# Mutating an antibody Fv against a DUF4397 protein

The target was a DUF4397 domain-containing protein from Actinomycetota, possibly a single domain of it. Its binding site consisted mainly of strands and neighbouring loops.

Target sequence: MTVHDPEDSPAPLPDGSYDVFVVNADDLPTAGGSTTALDLTIVSGEHRAETFALTAPVRLGEPTDLIGLPATLTIDAGAPSVRIDR

Starting Fv: VH: QVQLVQSGGEVKKPGASVKVSCKASGYTSTDYRISWVRQAPGQGLEWMGWINPSDGKTNYEQKFQGRVTMTTDTSTGTAYMELRSLTSDDTAVYYCARRRIVYGGLFSRYIMDVWGQGTTVTVSS VL: DIQLTQSPDSLAVSLGERATINCKSSQSGDPDEIVFPSIAWYQQKPGQPPKLLIYWDSTRFSGVPDRFSGSGSGTDFTLTISSLQAEDVAVYYCQQQPLKYYTFGGGTKVDIK

Computed backbone of the complex, before any changes:
Amino acid sequence: MTVHDPEDSPAPLPDGSYDVFVVNADDLPTAGGSTTALDLTIVSGEHRAETFALTAPVRLGEPTDLIGLPATLTIDAGAPSVRIDR
Amino acid sequence: QVQLVQSGGEVKKPGASVKVSCKASGYTSTDYRISWVRQAPGQGLEWMGWINPSDGKTNYEQKFQGRVTMTTDTSTGTAYMELRSLTSDDTAVYYCARRRIVYGGLFSRYIMDVWGQGTTVTVSS
Amino acid sequence: DIQLTQSPDSLAVSLGERATINCKSSQSGDPDEIVFPSIAWYQQKPGQPPKLLIYWDSTRFSGVPDRFSGSGSGTDFTLTISSLQAEDVAVYYCQQQPLKYYTFGGGTKVDIK
């Protein structure tokens, strides 16, 4: 991870909503149980086929039930949130 | 030598207002938002909101909406925080802090990398 | 809304020994919207403003000595001072970094035993 001066920064994902797809999911053990690591890809627009990983703070269910699901990525002031379509 | 220098401490009566200044130096003040954070005696840090000096947009913590006004003077690089209808619960040290964006892959987060020295506001009857 | 719980409230550690500070996050709100928190750590020495130590869970800010390290993920995060120095006497705050929730933990006071 790097620190960027706003004047010198290239634009990462702009704020907005993106249609994404769960391409992989895994259980990650923690001291208090487990969480879910997600691999996602953007399915349309200028960022189509860009992939990224996010680790949820809670377990989201069986990993095999998550793989293949569509979801919505929302970027709000640079911060991601995801709503998985179940 | 990036720094934020705040105005001096103030003593106020309940019901009054206070306006704290925060002068930026060593960087282009319009490139970064300014957060305001307060700390009551013996207590933790409480975020109040931020202002964007480039366009004057603000985002206030819900607790302070209606009582706080944040402004800037871009010609002097100075941010201001005014808190109205003061009560004894508003006795605190008030800090300004520069908000800086950091990136990780496609995402970003914010840090407060430079802090002012603090302004003590005492509200007593 | 995200709540941050720090533990312990205070600790005393002998010079040169390890200090360990914990921060635990909890979430409330829409259960169908998954947020992805990250943690920053701030140091506040007596009579001084806070200073940034660690951001994005484990990234050390510029100029911070390497005895300070951050770790953890999900809901459980740790700040470790590997060999406590006298100048490390301070209160340490964790902060949740999601944009909408600038929540600070309650602080952990570190003193020399």

All structures and binding changes described here were predicted by computer, and none was measured in the laboratory. Antibody residues carry the prefix VH or VL and are numbered sequentially along each chain; unprefixed residues belong to the target.

## 1. VL E33F

The predicted binding outcome for VL E33F, relative to the starting design, was a gain. The glutamate had hydrogen-bonded to target S81; phenylalanine lay against both S81 and R83, suggesting that this strand surface suited a broad ring. Nearby, VL D32 gained a backbone hydrogen bond with I84 and contact with R86, while VH R109 reached A79. This mutant became the current lead.

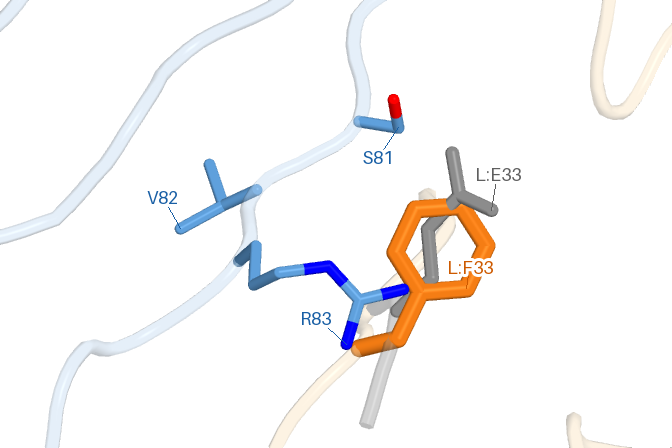
VL E33F beside target S81, V82 and R83, with the old side chain gray, the new one orange and target residues blue. Each close-up shows one of several predicted models, with close polar atoms joined by dashes; only those that persist from model to model count as bonds in the text.

## 2. VH F107Y and VL F36W

The VH F107Y, VL F36W mutant was dropped, with far worse predicted binding. VH F107 had occupied a hydrophobic patch of target F52, L54, I75 and P80, and VL F36 had covered L54–A56 and P80–V82. The mutant could not be placed reliably on the target. Added polarity or bulk may have disturbed either fit.

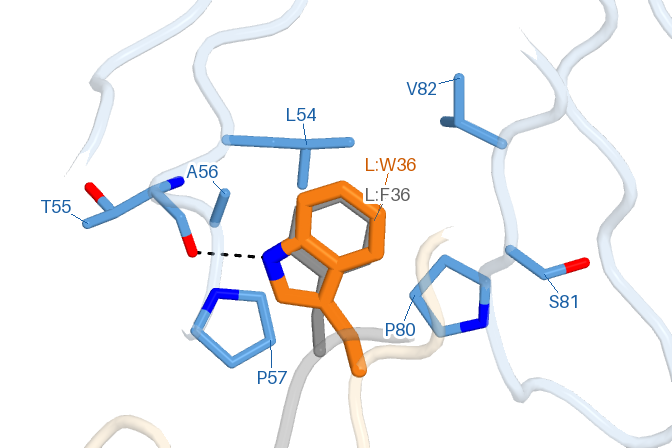
VL F36W with target L54–P57 and P80–V82.

## 3. VH V102M and VH L106F

With VH V102M and VH L106F, the modelled interaction lost strength against the current lead. Neither residue at VH 102 touched the target consistently. Phenylalanine at VH 106 kept leucine's backbone hydrogen bond to target L13 and its packing against L13 and F52. The contacts left the loss unexplained.

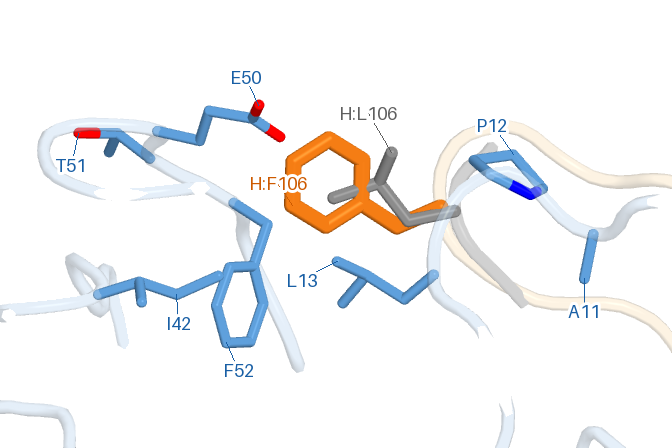
VH L106F near target L13, E50 and F52.

## 4. VH I111M and VL F36V

Evaluating VH I111M with VL F36V suggested poorer predicted binding. VH 111 made no lasting contact either way. Valine at VL 36 retained target L54 and P80, adding a backbone hydrogen bond to P80, but lost T55, A56, S81 and V82. The Fv shifted, and VH contacts with L54, G78 and A79 disappeared. Losing the ring plausibly contributed.

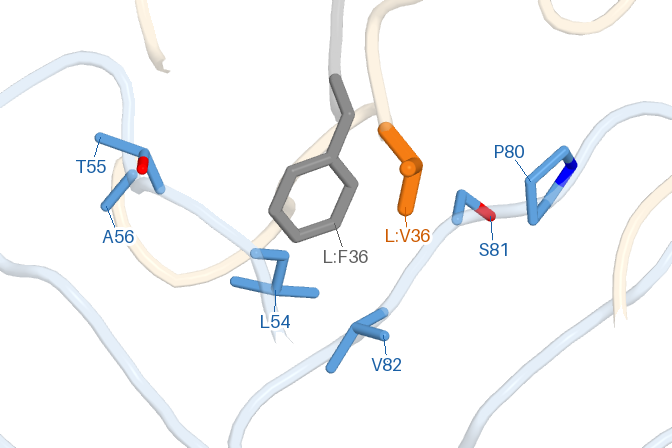
VL F36V with target L54–A56 and P80–V82.

## 5. VH R100W and VL P37I

For VH R100W with VL P37I, the computed outcome was a loss. Tryptophan lay along target T2–H4, where arginine had only grazed H4, but isoleucine gave up proline's contact with P57. The Fv moved, gaining contacts with P12 and E50 while its VH loop let go of L54, G78 and A79. The new packing apparently did not compensate.

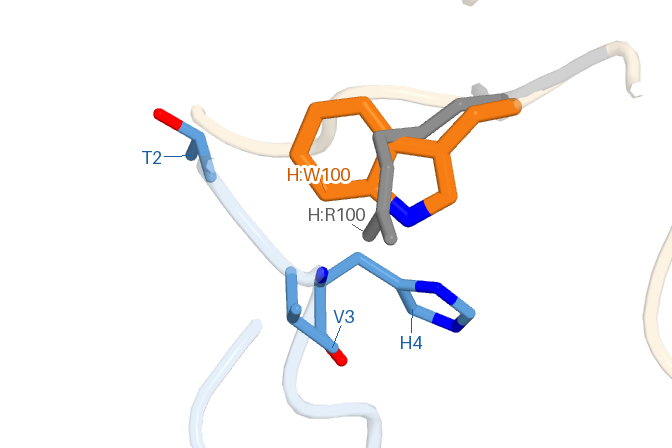
VH R100W beside target T2–H4, with the previous binder superimposed on the new pose.

## 6. VH L106R and VL V35I

The VH L106R, VL V35I mutant was predicted to bind better and became the current lead. Arginine preserved the backbone bond to target L13 and traded F52 for contact with P10, a hydrogen bond to the A11 backbone and a salt bridge with E50. VL 35 remained marginal to the interface. The new polar bonds were a likely explanation, although neither mutation was tested alone.

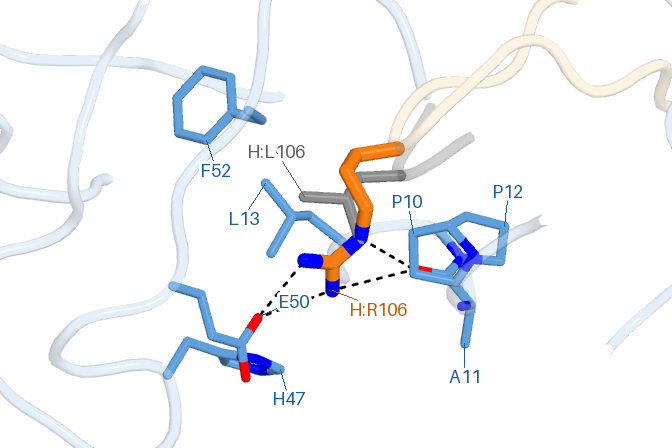
VH L106R among target P10–L13, E50 and F52.

## 7. VH Y110I and VL P37V

The modelled interaction of the VH Y110I, VL P37V mutant was weaker than the current lead's. Isoleucine scarcely reached target A77, on which tyrosine had rested, and valine lost proline's contact with P57. Either lost loop contact could have mattered.

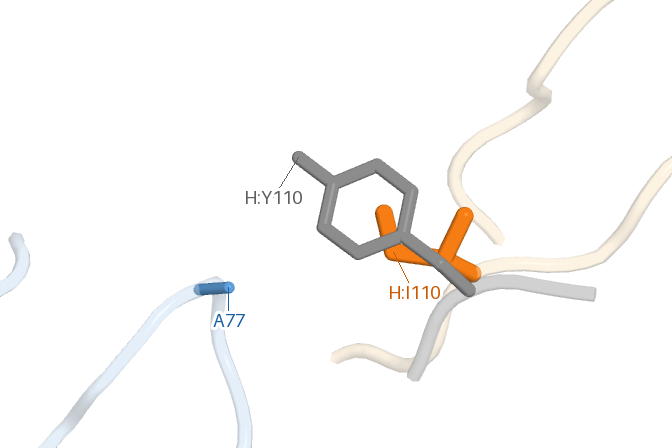
VH Y110I beside target A77.

## 8. VH Y110Q and VL F36I

Modelling VH Y110Q with VL F36I suggested much poorer binding. Glutamine only brushed target A77. Isoleucine, like valine earlier, bonded to the P80 backbone but covered just L54 and P80. VL F33 also lost R83, and VL I34 exchanged I84 for P57, suggesting a disturbance along the VL loop.

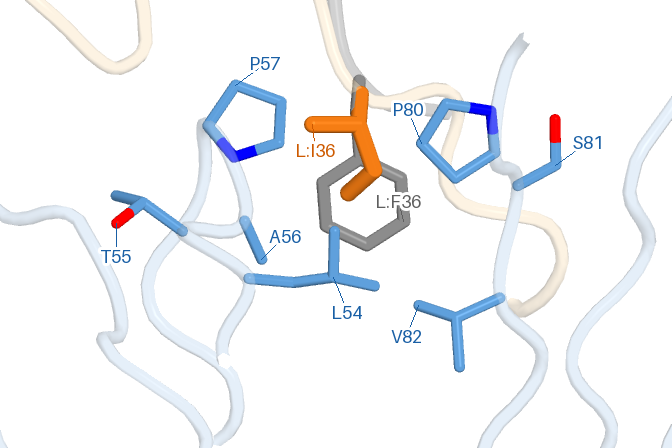
VL F36I with target L54–P57 and P80–V82.

## 9. VL P31F and VL F36I

The predicted outcome for VL P31F with VL F36I was a large loss. Proline had lightly touched target L60, whereas VL F36 had spanned two strands. No dependable binding arrangement emerged, so new contacts could not be assessed, though removing the VL 36 ring was again a suspect.

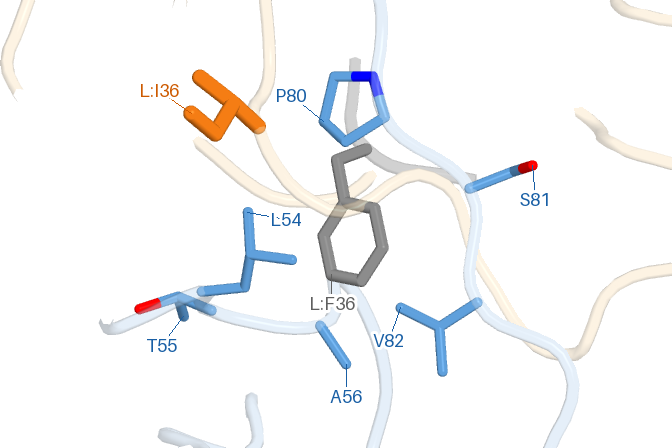
VL F36I beside target L54–A56 and P80–V82, with the mutant superimposed on the earlier design's pose.

## 10. VH R33D and VL K100R

The VH R33D, VL K100R mutant was kept as the current lead, with better predicted binding. Lysine had hardly reached target D76; arginine packed against it, forming a salt bridge and a backbone hydrogen bond. VH 33 had no stable contact before or after, but its charge reversal could have acted indirectly, so the gain could not be assigned to either mutation.

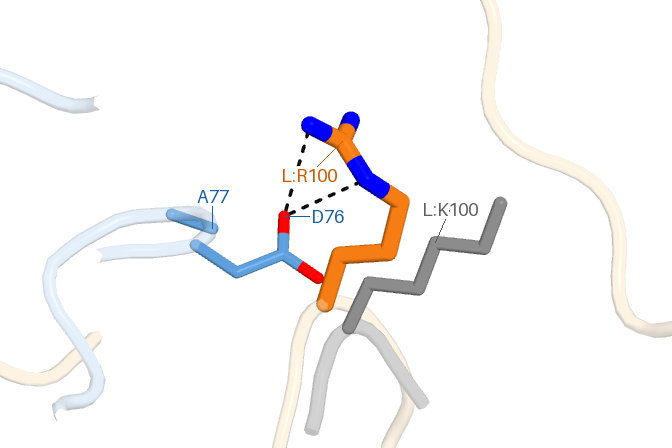
VL K100R beside target D76 and A77.

## 11. VL D32I

With VL D32I, the computed interaction lost much of its strength. Isoleucine kept the backbone bond to target I84 and touched R83, but lost aspartate's packing against I84 and R86 and its salt bridge with R86. The bridge from VL D30 to R83 also disappeared. This arginine-bearing end of the target appeared to favor acidic partners.

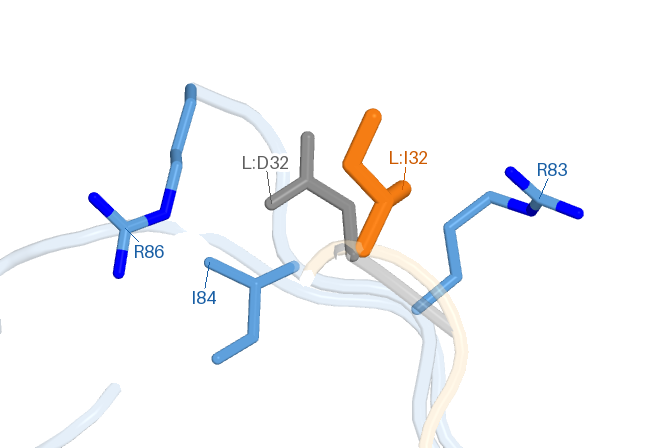
VL D32I with target R83, I84 and R86.

## 12. VL F36I

Modelling VL F36I alone pointed to far poorer binding. Contacts with target T55, A56, S81 and V82 vanished again, and VL I34 lost its packing against V82 and I84. A backbone bond to P80 and new contacts elsewhere with P57 and D76 did not compensate. This mutant isolated the importance of phenylalanine, whose flat ring probably bridged the strands better than a branched side chain could.

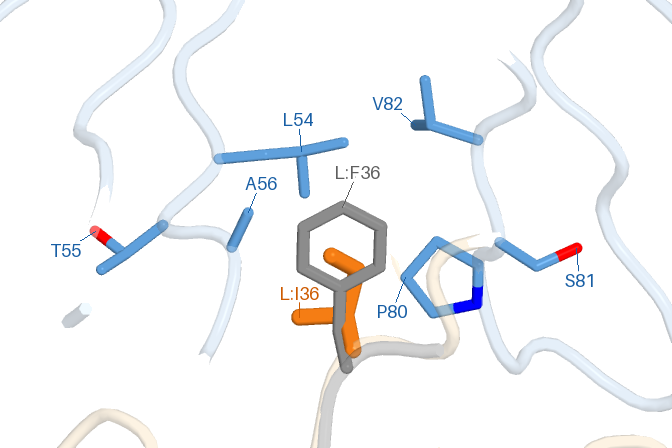
VL F36I against target L54–A56 and P80–V82.

## 13. VL R100Q

The predicted outcome for VL R100Q was essentially a tie, and the current lead retained arginine. Glutamine still rested against target D76, without the salt bridge or backbone hydrogen bond. Those bonds therefore seemed dispensable, which cautioned against crediting them for the gain in mutant 10.

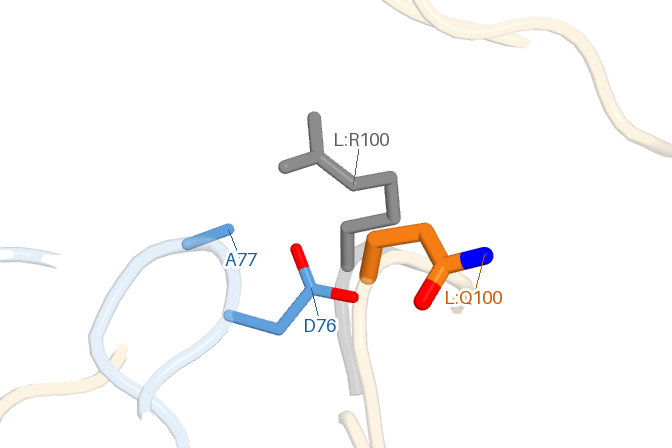
VL R100Q beside target D76 and A77.

## 14. VH S108D and VH R109L

The VH S108D, VH R109L mutant was discarded, its predicted binding being much worse. Aspartate touched target P12 and G78 but lacked serine's backbone bond to G78, and leucine lost arginine's contact with A79. VH R106 and VH Y110 also stopped packing against L13 and A77, respectively, suggesting a less well seated loop.

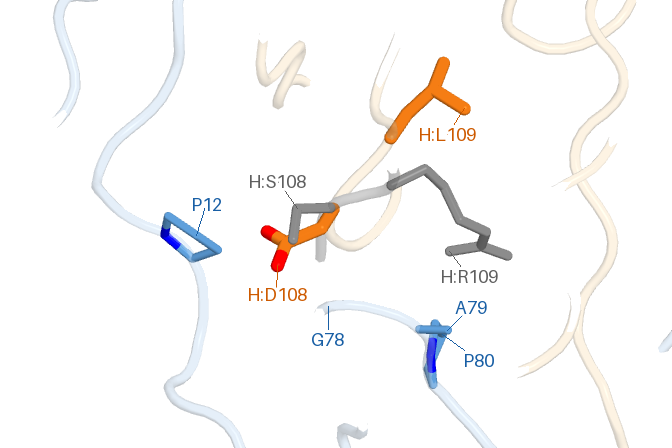
VH S108D and VH R109L with target P12 and G78–P80.

## 15. VL P31M

The modelled interaction of the VL P31M mutant weakened relative to the current lead. Both residues merely skimmed target L60, so contacts did not explain the result. Proline's rigidity may have helped shape the loop between VL D30 and VL D32.

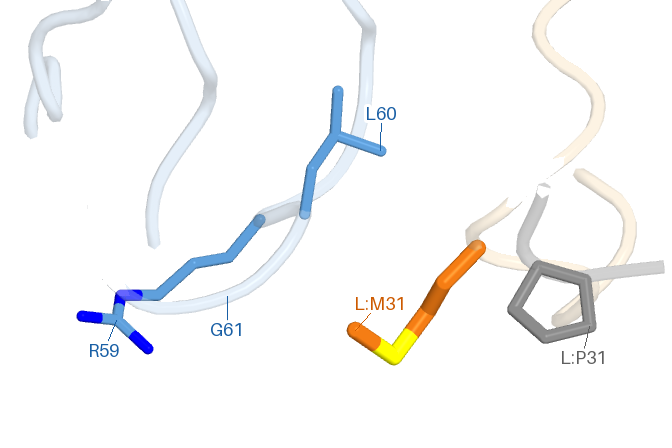
VL P31M near target R59–G61.

## The resulting design and the target's preferences

The best design was mutant 10, carrying VH R33D, VH L106R, VL E33F, VL V35I and VL K100R. It was predicted to bind far better than the starting Fv, through a confidently modelled interface.

Final Fv: VH: QVQLVQSGGEVKKPGASVKVSCKASGYTSTDYDISWVRQAPGQGLEWMGWINPSDGKTNYEQKFQGRVTMTTDTSTGTAYMELRSLTSDDTAVYYCARRRIVYGGRFSRYIMDVWGQGTTVTVSS VL: DIQLTQSPDSLAVSLGERATINCKSSQSGDPDFIIFPSIAWYQQKPGQPPKLLIYWDSTRFSGVPDRFSGSGSGTDFTLTISSLQAEDVAVYYCQQQPLRYYTFGGGTKVDIK

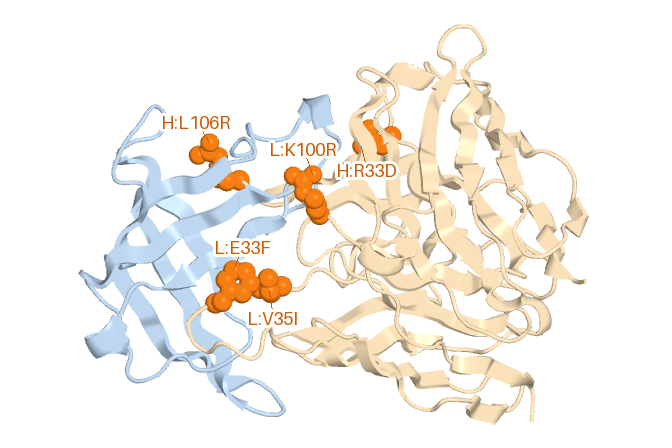
The final complex, with the target pale blue, the binder pale orange and side chains that differ from the start as orange spheres.

The predictions favored a hydrophobic centre on the target's strands: phenylalanine at VL 36 across L54–A56 and P80–V82, phenylalanine at VL 33 over S81 and R83, and nonpolar packing from VH F107 and VL I34. Around it they favored complementary charges, with aspartates at VL 30 and VL 32 facing R83 and R86, and probably arginine at VH 106 facing E50. Backbone bonds from VH 106, VH 108, VL 32 and VL 34 tied the loops to the target, while VL 100 accepted arginine or glutamine.

The clearest changes to avoid were VL F36I, VL D32I and, less severely, VL P31M. Replacements of VL P37 and VH 107–110 were also disfavored, but only in double mutants, so their individual costs remained uncertain.